# Redesigning a nanobody against a bacterial acylphosphatase

The target, a bacterial acylphosphatase: MTERQRRYFLVAGRVQGVGFRYFTRATACELGLGGFVRNRPDGLVEIEVEGEVVAMGEFEKAVRKGPPGARVETFTTEPRPLAASSPREFTIAV

The starting nanobody, numbered sequentially along its chain: QVQLVESGGGLVQPGGSLRLSCAASGFTSGIILMGWYRQAPGKQRELVARFFSNGSTNYADSVKGRFTISGDNAKNTVYLQMNSLKPEDTAVYYCNADKGGGWDDGDRGKYWGQGTQVTVSS

In silico complex, binder last:
């Protein structure tokens, strides 16, 4: 049985305006994960993502590194309850 | 319910030090970030320092090297040690706790204290 989890990530550093959200969406899509990524007005990037735990681990590794133009200085996470309906897509939210 | 109580503000001479505390009560798990903001008269509220749940910290350029944020996750408390204070540091200092946005139906993810006045004047 494939175990699933949902996590919230908060990312600080040079992470806005550097292609981070597009990198995050591409990574989630490759791994079959649903959720969203969003720039916050305070300069942080937030991510909520759900899926199979192995894929979630790979997602976390990739996002910690970020795309070539980004510098991830802080990467913080918290577990969240699974959604009632598993998200089918990963979106860039406003 | 979460409540944030700031303390440690006051009047101090230039070059002096103050230590602010912010204690959360009614606090549950899920706080990902605590921090300090300040607002001087006629200015916008600005970030001073952040303390992330993994222990990482983040500072505004204007206070780097002079201010230190620290935290005790077990007590849901953060501290701001302010050294080498200048008149331009005069402001109301607000504690903030942040659980992240968009997760829960009834949870907006952000909580603010009432503020504590810091005045730096000769």
């Amino acid at each position: 049985m494939t175990e699933r989890q949902r996590r919230y990530f908060l990312v600080a550093g040079r992470v806005q305006g550097v292609g981070f959200r597009y990198f995050t969406r591409a990574t989630a899509c490759e791994l079959g994960l649903g959720g969203f990524v969003r720039n916050r007005p305070d300069g942080l990037v937030e991510i909520e993502v759900e899926g199979e735990v192995v894929a979630m681990g790979e997602f976390e590794k990739a996002v910690r590194k970020g795309p070539p133009g980004a510098r991830v200085e802080t990467f913080t996470t918290e577990p969240r309850p699974l959604a009632a309906s598993s998200p089918r897509e990963f979106t860039i939210a406003v | 319910q979460v409540q944030l109580v700031e303390s440690g503000g006051g009047l101090v001479q230039p070059g002096g030090s103050l230590r602010l505390s912010c204690a959360a009560s009614g606090f549950t798990s899920g706080i990902i970030l605590m921090g300090w903001y300040r607002q001087a008269p006629g200015k916008q509220r600005e970030l001073v320092a952040r303390f992330f749940s993994n222990g990482s910290t983040n500072y505004a350029d204007s206070v780097k090297g002079r201010f230190t944020i620290s935290g005790d996750n077990a007590k849901n408390t953060v501290y701001l040690q302010m050294n080498s204070l200048k008149p331009e540091d005069t402001a109301v200092y607000y504690c903030n706790a942040d659980k992240g946005g968009g997760w829960d139906d009834g949870d907006r993810g952000k909580y603010w204290g009432q503020g504590t006045q810091v005045t730096v004047s000769s």

The structures and binding effects described here may be plausible, but all were computed rather than measured.

## 1. N54V, G101L and G102E

With N54V in CDR2 and G101L and G102E in CDR3, predicted affinity fell sharply, and the starting nanobody remained the baseline. N54 had hydrogen-bonded to the target's F75 backbone, and the G101 backbone to target E46. Valine lacks a polar side chain, and replacing glycines restricts a loop, but no reliable complex emerged to show what mattered.

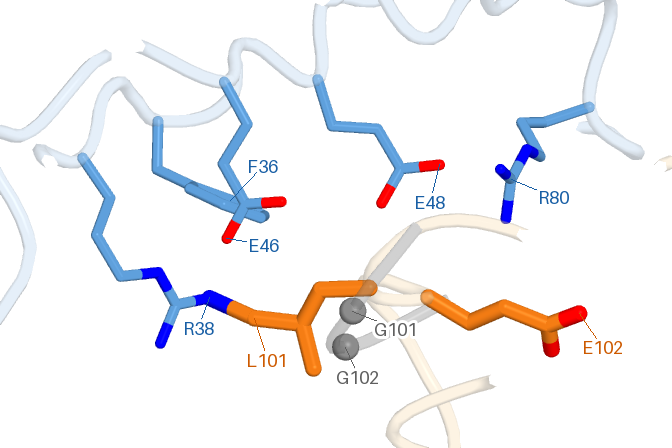
G101L and G102E near target F36, R38, E46 and E48, with old side chains gray, new ones orange and target residues blue. These views use one predicted model apiece and draw its polar contacts as dashes; only those that persist from model to model count as bonds in the text.

## 2. S56D

The calculation favored S56D in CDR2, making it the baseline. Serine had only rested against target T74; aspartate kept that contact and added a hydrogen bond, as suits a carboxylate beside a hydroxyl. The binder's S53 also bonded to target T76, and its K110 paired with target D42, although its F52 lost touch with target A12.

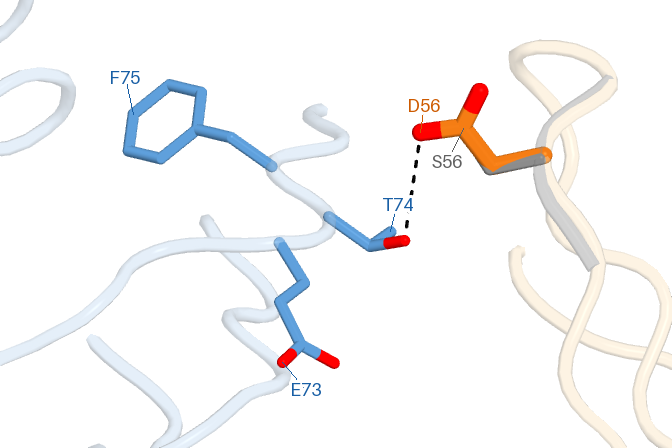
S56D beside target E73, T74 and F75.

## 3. G100Q

G100Q in CDR3 ranked far lower than the baseline. Glutamine reached target E78 and hydrogen-bonded to it, where glycine had made little contact. However, the bond to target R80 shifted from the binder's K99 backbone to that of G101, and binder I32 left target T77. The loop may need glycine's flexibility more than an extra bond.

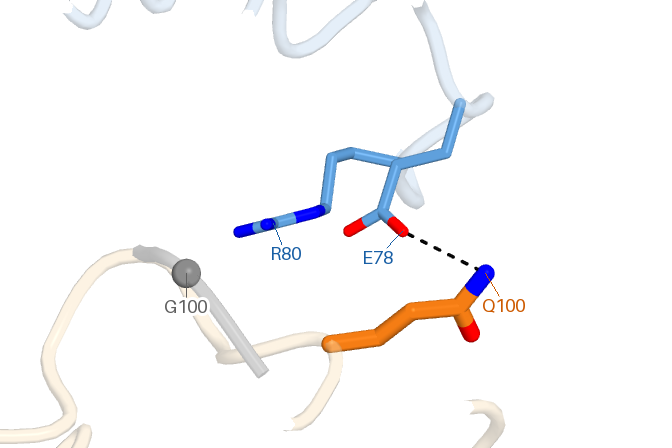
G100Q with target E78 and R80, the old binder laid onto the new pose.

## 4. I32L

Computed binding went down with I32L in CDR1. Leucine still covered target Y8, L10 and E78 but lost T76 and T77, while binder F52 slipped off target L10. The two side chains are equally large, so isoleucine's branch near the backbone probably fits these strands better.

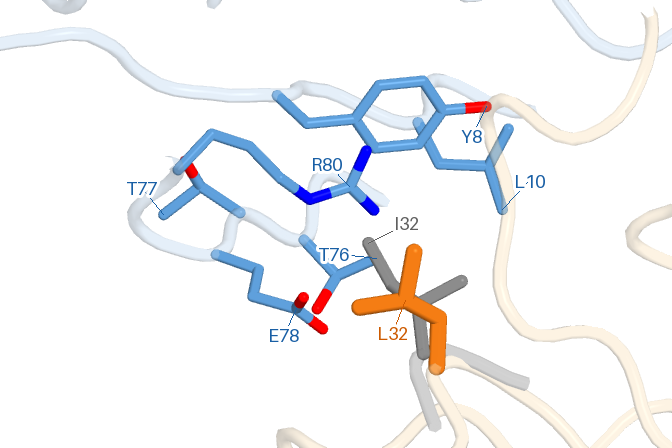
I32L among target Y8, L10, T76, T77 and E78.

## 5. G30H, D98Y and G102E

The calculation strongly disfavored G30H in CDR1 combined with D98Y and G102E in CDR3. Both glycines had only grazed the target, whereas D98 had formed a salt bridge with target R40. Tyrosine cannot supply that charge, a possible cause, though the design's placement was too uncertain to tell.

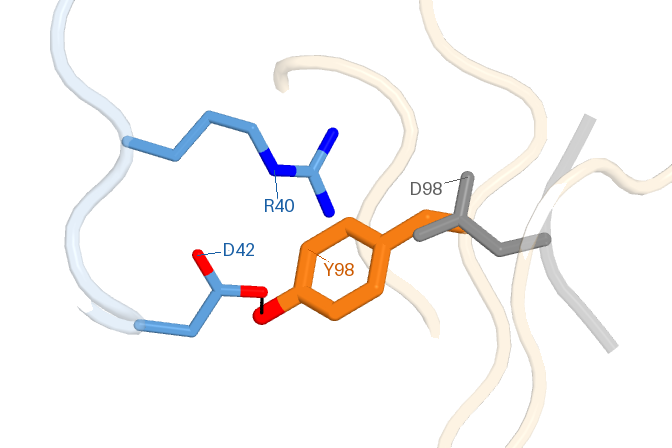
D98Y near target R40 and D42.

## 6. K99R and G100D

Predicted affinity was much lower with K99R and G100D in CDR3, and no dependable binding mode was found. K99 had held target R80 through its backbone, so a different basic side chain offered no obvious advantage. Losing G100 may have strained the loop, as suspected in design 3.

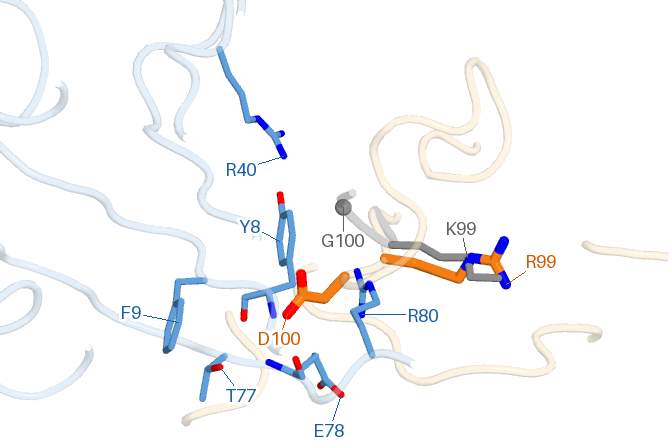
K99R and G100D laid onto the earlier pose, near target Y8, R40, E78 and R80.

## 7. I32L, N54D and W103D

Substituting I32L, N54D and W103D, one in each CDR, sent computed binding far down. Leucine had already been disfavored alone, and aspartate cannot donate the hydrogen bond that N54 had made to the target's F75 backbone. Binder W103 only brushed target R38 in this baseline. Without a trustworthy complex, the causes stayed unresolved.

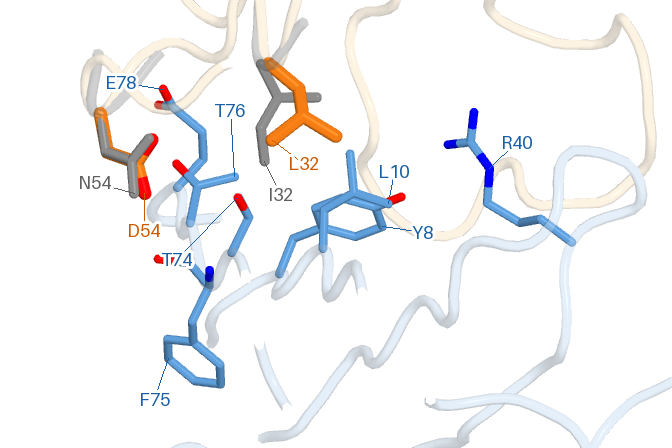
I32L and N54D laid onto the earlier pose, near target Y8, L10, F75 and T76.

## 8. L33P and F52W

The design carrying L33P in CDR1 and F52W in CDR2 ranked much lower and could not be placed reliably. Both original residues had leaned on target L10, with F52 also covering T74 and T76. Proline might have distorted the binder's backbone, or tryptophan might have crowded this patch.

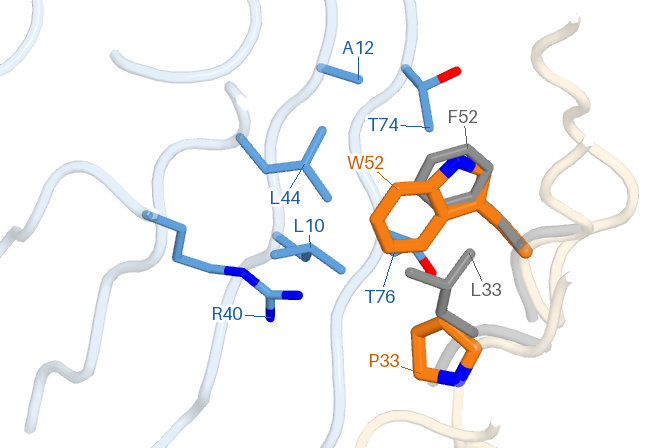
L33P and F52W laid onto the earlier pose, near target L10, L44, T74 and T76.

## 9. R50A and G100D

Predicted affinity dropped steeply with R50A in CDR2 and G100D in CDR3, leaving no credible complex. R50 had gripped target D42 by both charge and a hydrogen bond to its backbone, and had lain against target L44. Alanine can replace little of that, but the loss of G100 could also account for the result.

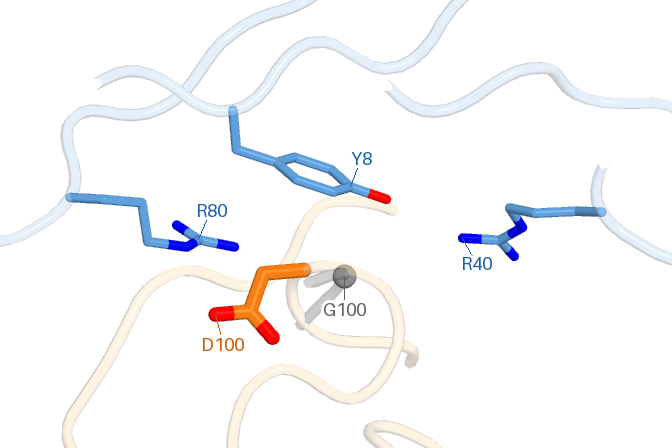
G100D laid onto the earlier pose, near target Y8, R40 and R80.

## 10. I32V, N54S and R108Y

With I32V, N54S and R108Y, one in each CDR, predicted affinity rose greatly, and all three entered the baseline. Valine gave up target T76 and T77, and serine lost the bond to target F75. In CDR3, however, Y108 hydrogen-bonded to target R6 and lay against R80, where R108 had found no lasting partner.

Binder W103 now bonded through its backbone to target E48 and spread across R6, G35, F36, E48, V49, E50, A83 and P87. A neutral ring plausibly suits the target's arginines better than another positive charge and may have helped seat the loop, but no substitution was tested alone.

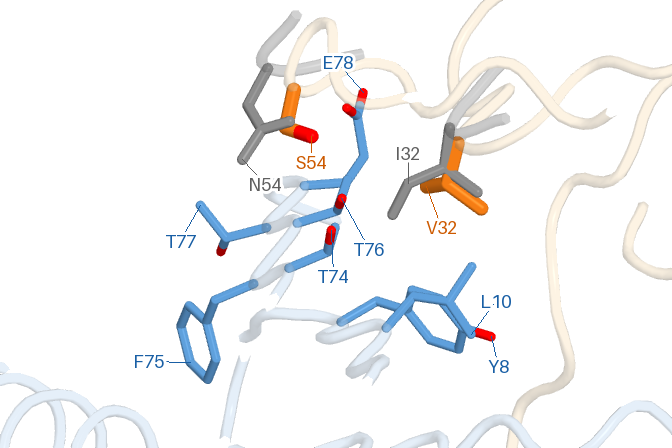
I32V and N54S near target Y8, L10, F75, T76 and E78.

## 11. W103Y and K110D

W103Y with K110D, both in CDR3, was heavily disfavored by the calculation. Tyrosine retained none of tryptophan's broad contact, and binder D104 and Y108 both let go of target R6. Aspartate removed a positive charge near target R40 but gained no partner. Aromatic character alone seemed insufficient at position 103.

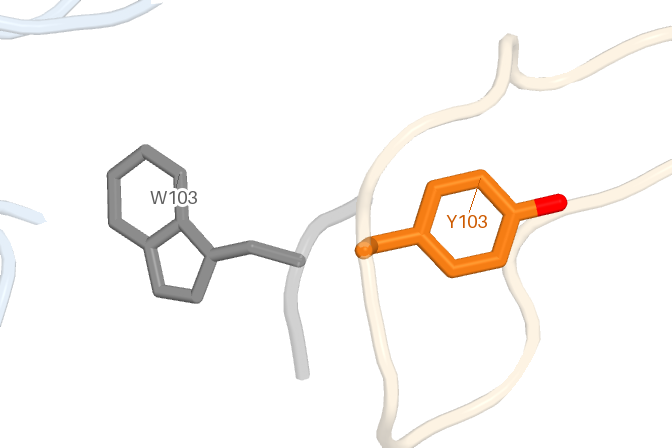
W103Y, with the old binder laid onto the new pose and no target residue close enough to draw.

## 12. S54G and W103R

Computed binding went down for S54G in CDR2 with W103R in CDR3. Position 54 touched the target only lightly before and after. Arginine abandoned tryptophan's site and sat near the like-charged target R40, while the binder's links to target R6 again broke. This suggests that W103 holds its neighbors in place.

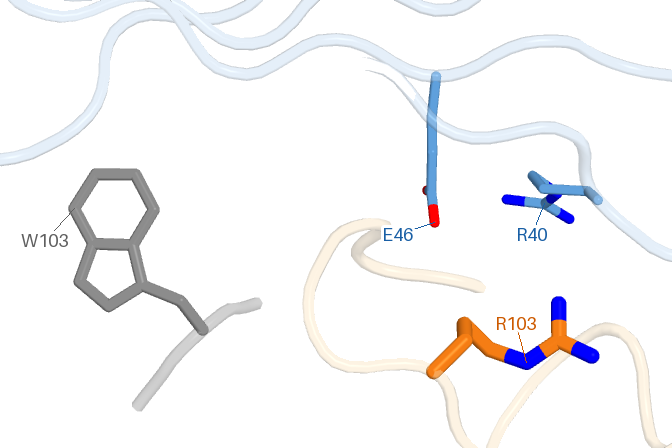
W103R near target R40 and E46, the old binder laid onto the new pose.

## 13. I31V and D104V

I31V in CDR1 and D104V in CDR3 together ranked lower. Position 31 stayed at the margin of target E78. Valine could not keep D104's salt bridge with target R6, and binder W103 withdrew from target V49, E50 and A83. The charge pair may therefore help pin the tryptophan down.

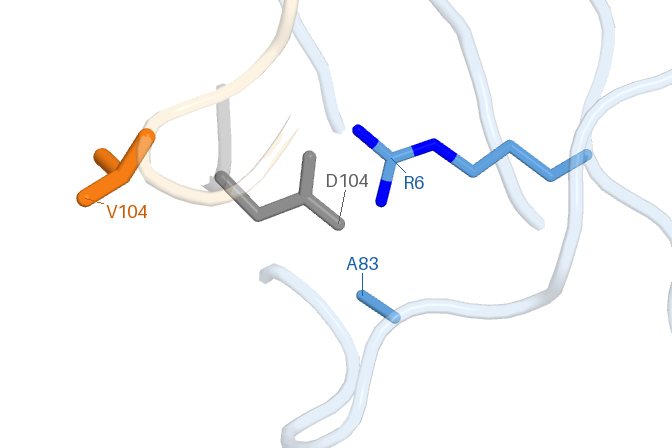
D104V near target R6 and A83.

## 14. V32L, S53R and W103D

Predicted affinity was far lower with V32L, S53R and W103D, spread over the three CDRs. R53, replacing a largely idle serine, formed a salt bridge with target E78 and bonded to the T77 backbone. But leucine lost target L10, D103 merely skimmed target R38, and the binder's bonds to target R6 disappeared. The lost packing probably outweighed the new charge pair.

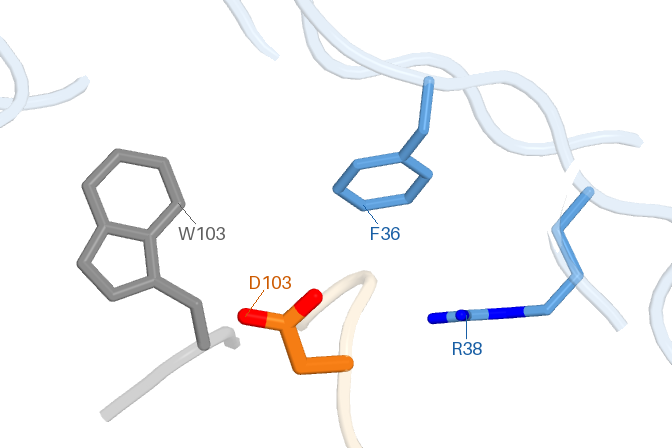
W103D near target F36 and R38, the old binder laid onto the new pose.

## 15. W103G and D104S

The calculation disfavored W103G with D104S in CDR3. The tryptophan's packing and the aspartate's salt bridge both vanished, and binder Y108 left target R6 and R80. The binder's G101 backbone traded target R80 for R38, suggesting that the loop had resettled without its anchor.

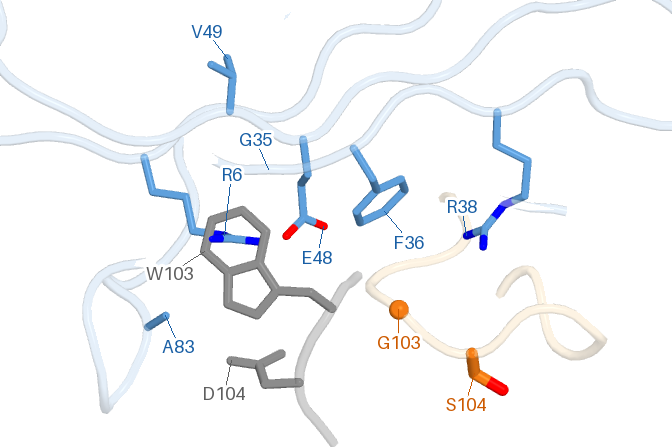
W103G and D104S near target R6, F36, R38 and E48.

## 16. S53Y

Predicted affinity fell with S53Y in CDR2. Like serine, tyrosine hardly touched target T76, so its ring added no useful packing. Binder Y108 lost its hydrogen bond to target R6, but the local contacts did not explain that change or the outcome.

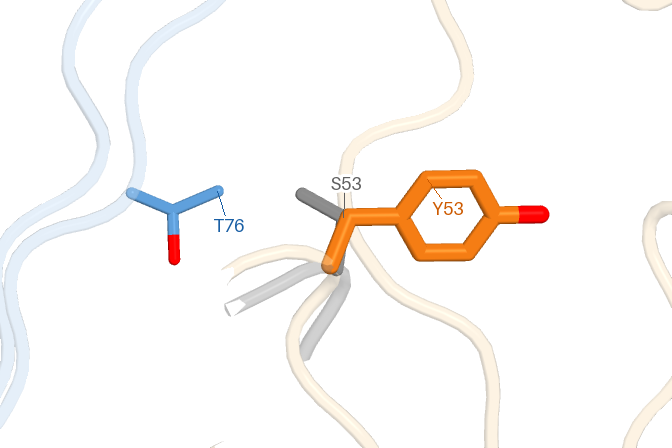
S53Y beside target T76.

## 17. F52L

F52L in CDR2 ranked far below the baseline. Leucine kept target L10 and L44 but no longer reached T74, and binder L33 came off target L10. Hydrophobicity was apparently not enough: phenylalanine's flat ring may be the right size to span these strands.

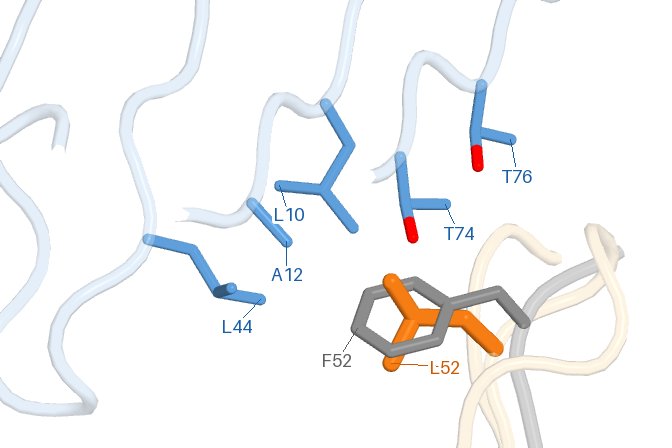
F52L among target L10, A12, L44, T74 and T76.

## 18. G30Q and D98N

Computed binding went down sharply with G30Q in CDR1 and D98N in CDR3. Glutamine gained packing against target E78, while asparagine reduced the salt bridge with target R40 to a hydrogen bond. Binder D107 paired with R40 instead, near the like-charged target E46, and binder W103 lost target E48 and V49. D98's charge may help organize CDR3, although it was never changed alone.

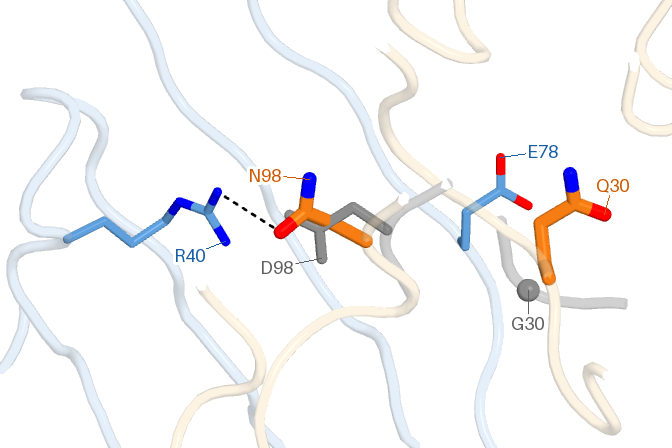
G30Q and D98N with target E78 and R40.

## 19. V32I and G101S

Predicted affinity rose with V32I in CDR1 and G101S in CDR3, and both were kept. Isoleucine recovered target T76 and T77. Serine bonded to target E46 through its side chain, where glycine had used its backbone, and preserved the backbone bond to target R80. Either gain could have offset losing the contacts of binder F52 with target L10 and binder D56 with target T74, the latter only in its hydrogen bond.

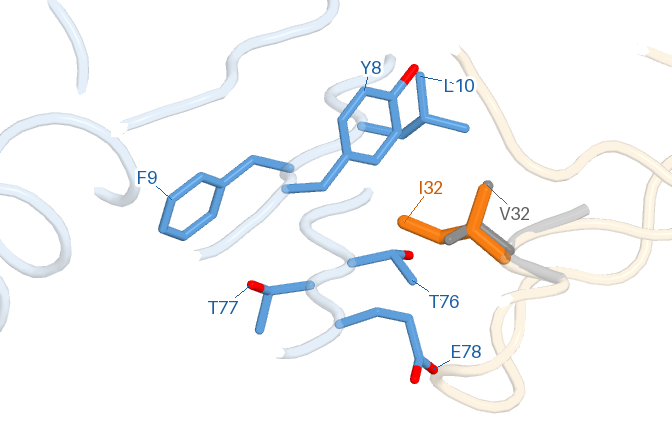
V32I among target Y8, L10, T76, T77 and E78.

## What the predictions favor

Design 19 was the best overall, with a confidently modelled interface and far higher predicted affinity than the start. It carried N54S, S56D, G101S and R108Y.

Its sequence: QVQLVESGGGLVQPGGSLRLSCAASGFTSGIILMGWYRQAPGKQRELVARFFSSGDTNYADSVKGRFTISGDNAKNTVYLQMNSLKPEDTAVYYCNADKGSGWDDGDYGKYWGQGTQVTVSS

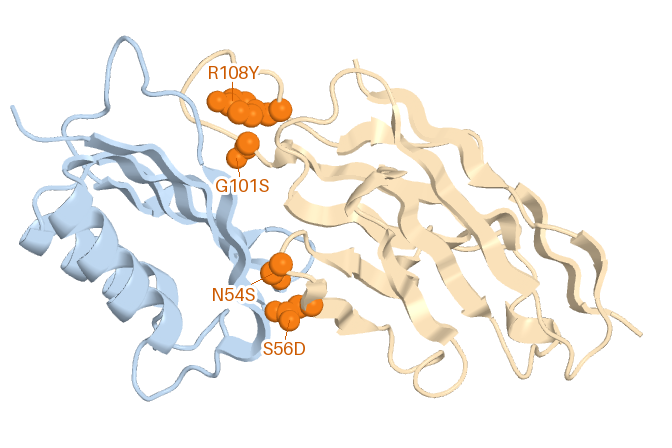
The final complex, with the target pale blue, the binder pale orange and side chains that differ from the start as orange spheres.

On the target strands bearing Y8, L10 and T74 to E78, the predictions favor closely fitted hydrophobic residues: isoleucine at binder position 32 and phenylalanine at 52, supported by L33. Leucine was disfavored at both 32 and 52. Small polar residues suit the rim, with aspartate at 56 beside target T74 and serines at 53 and 54 bonding to target E78 and T76.

In CDR3, they favor tryptophan at 103 across the target surface around F36 and E48, with D104 and Y108 holding target R6. Complementary charges complete the interface, binder D98 meeting target R40 and binder R50 meeting target D42. Much of this evidence came from combined substitutions, so individual contributions remain inferred.

The predictions also favor keeping glycine at binder position 100, while 101 accepts a serine that reaches target E46. They argue against replacing W103, removing those charge pairs, or adding bulky side chains whose new contacts come at the expense of established ones.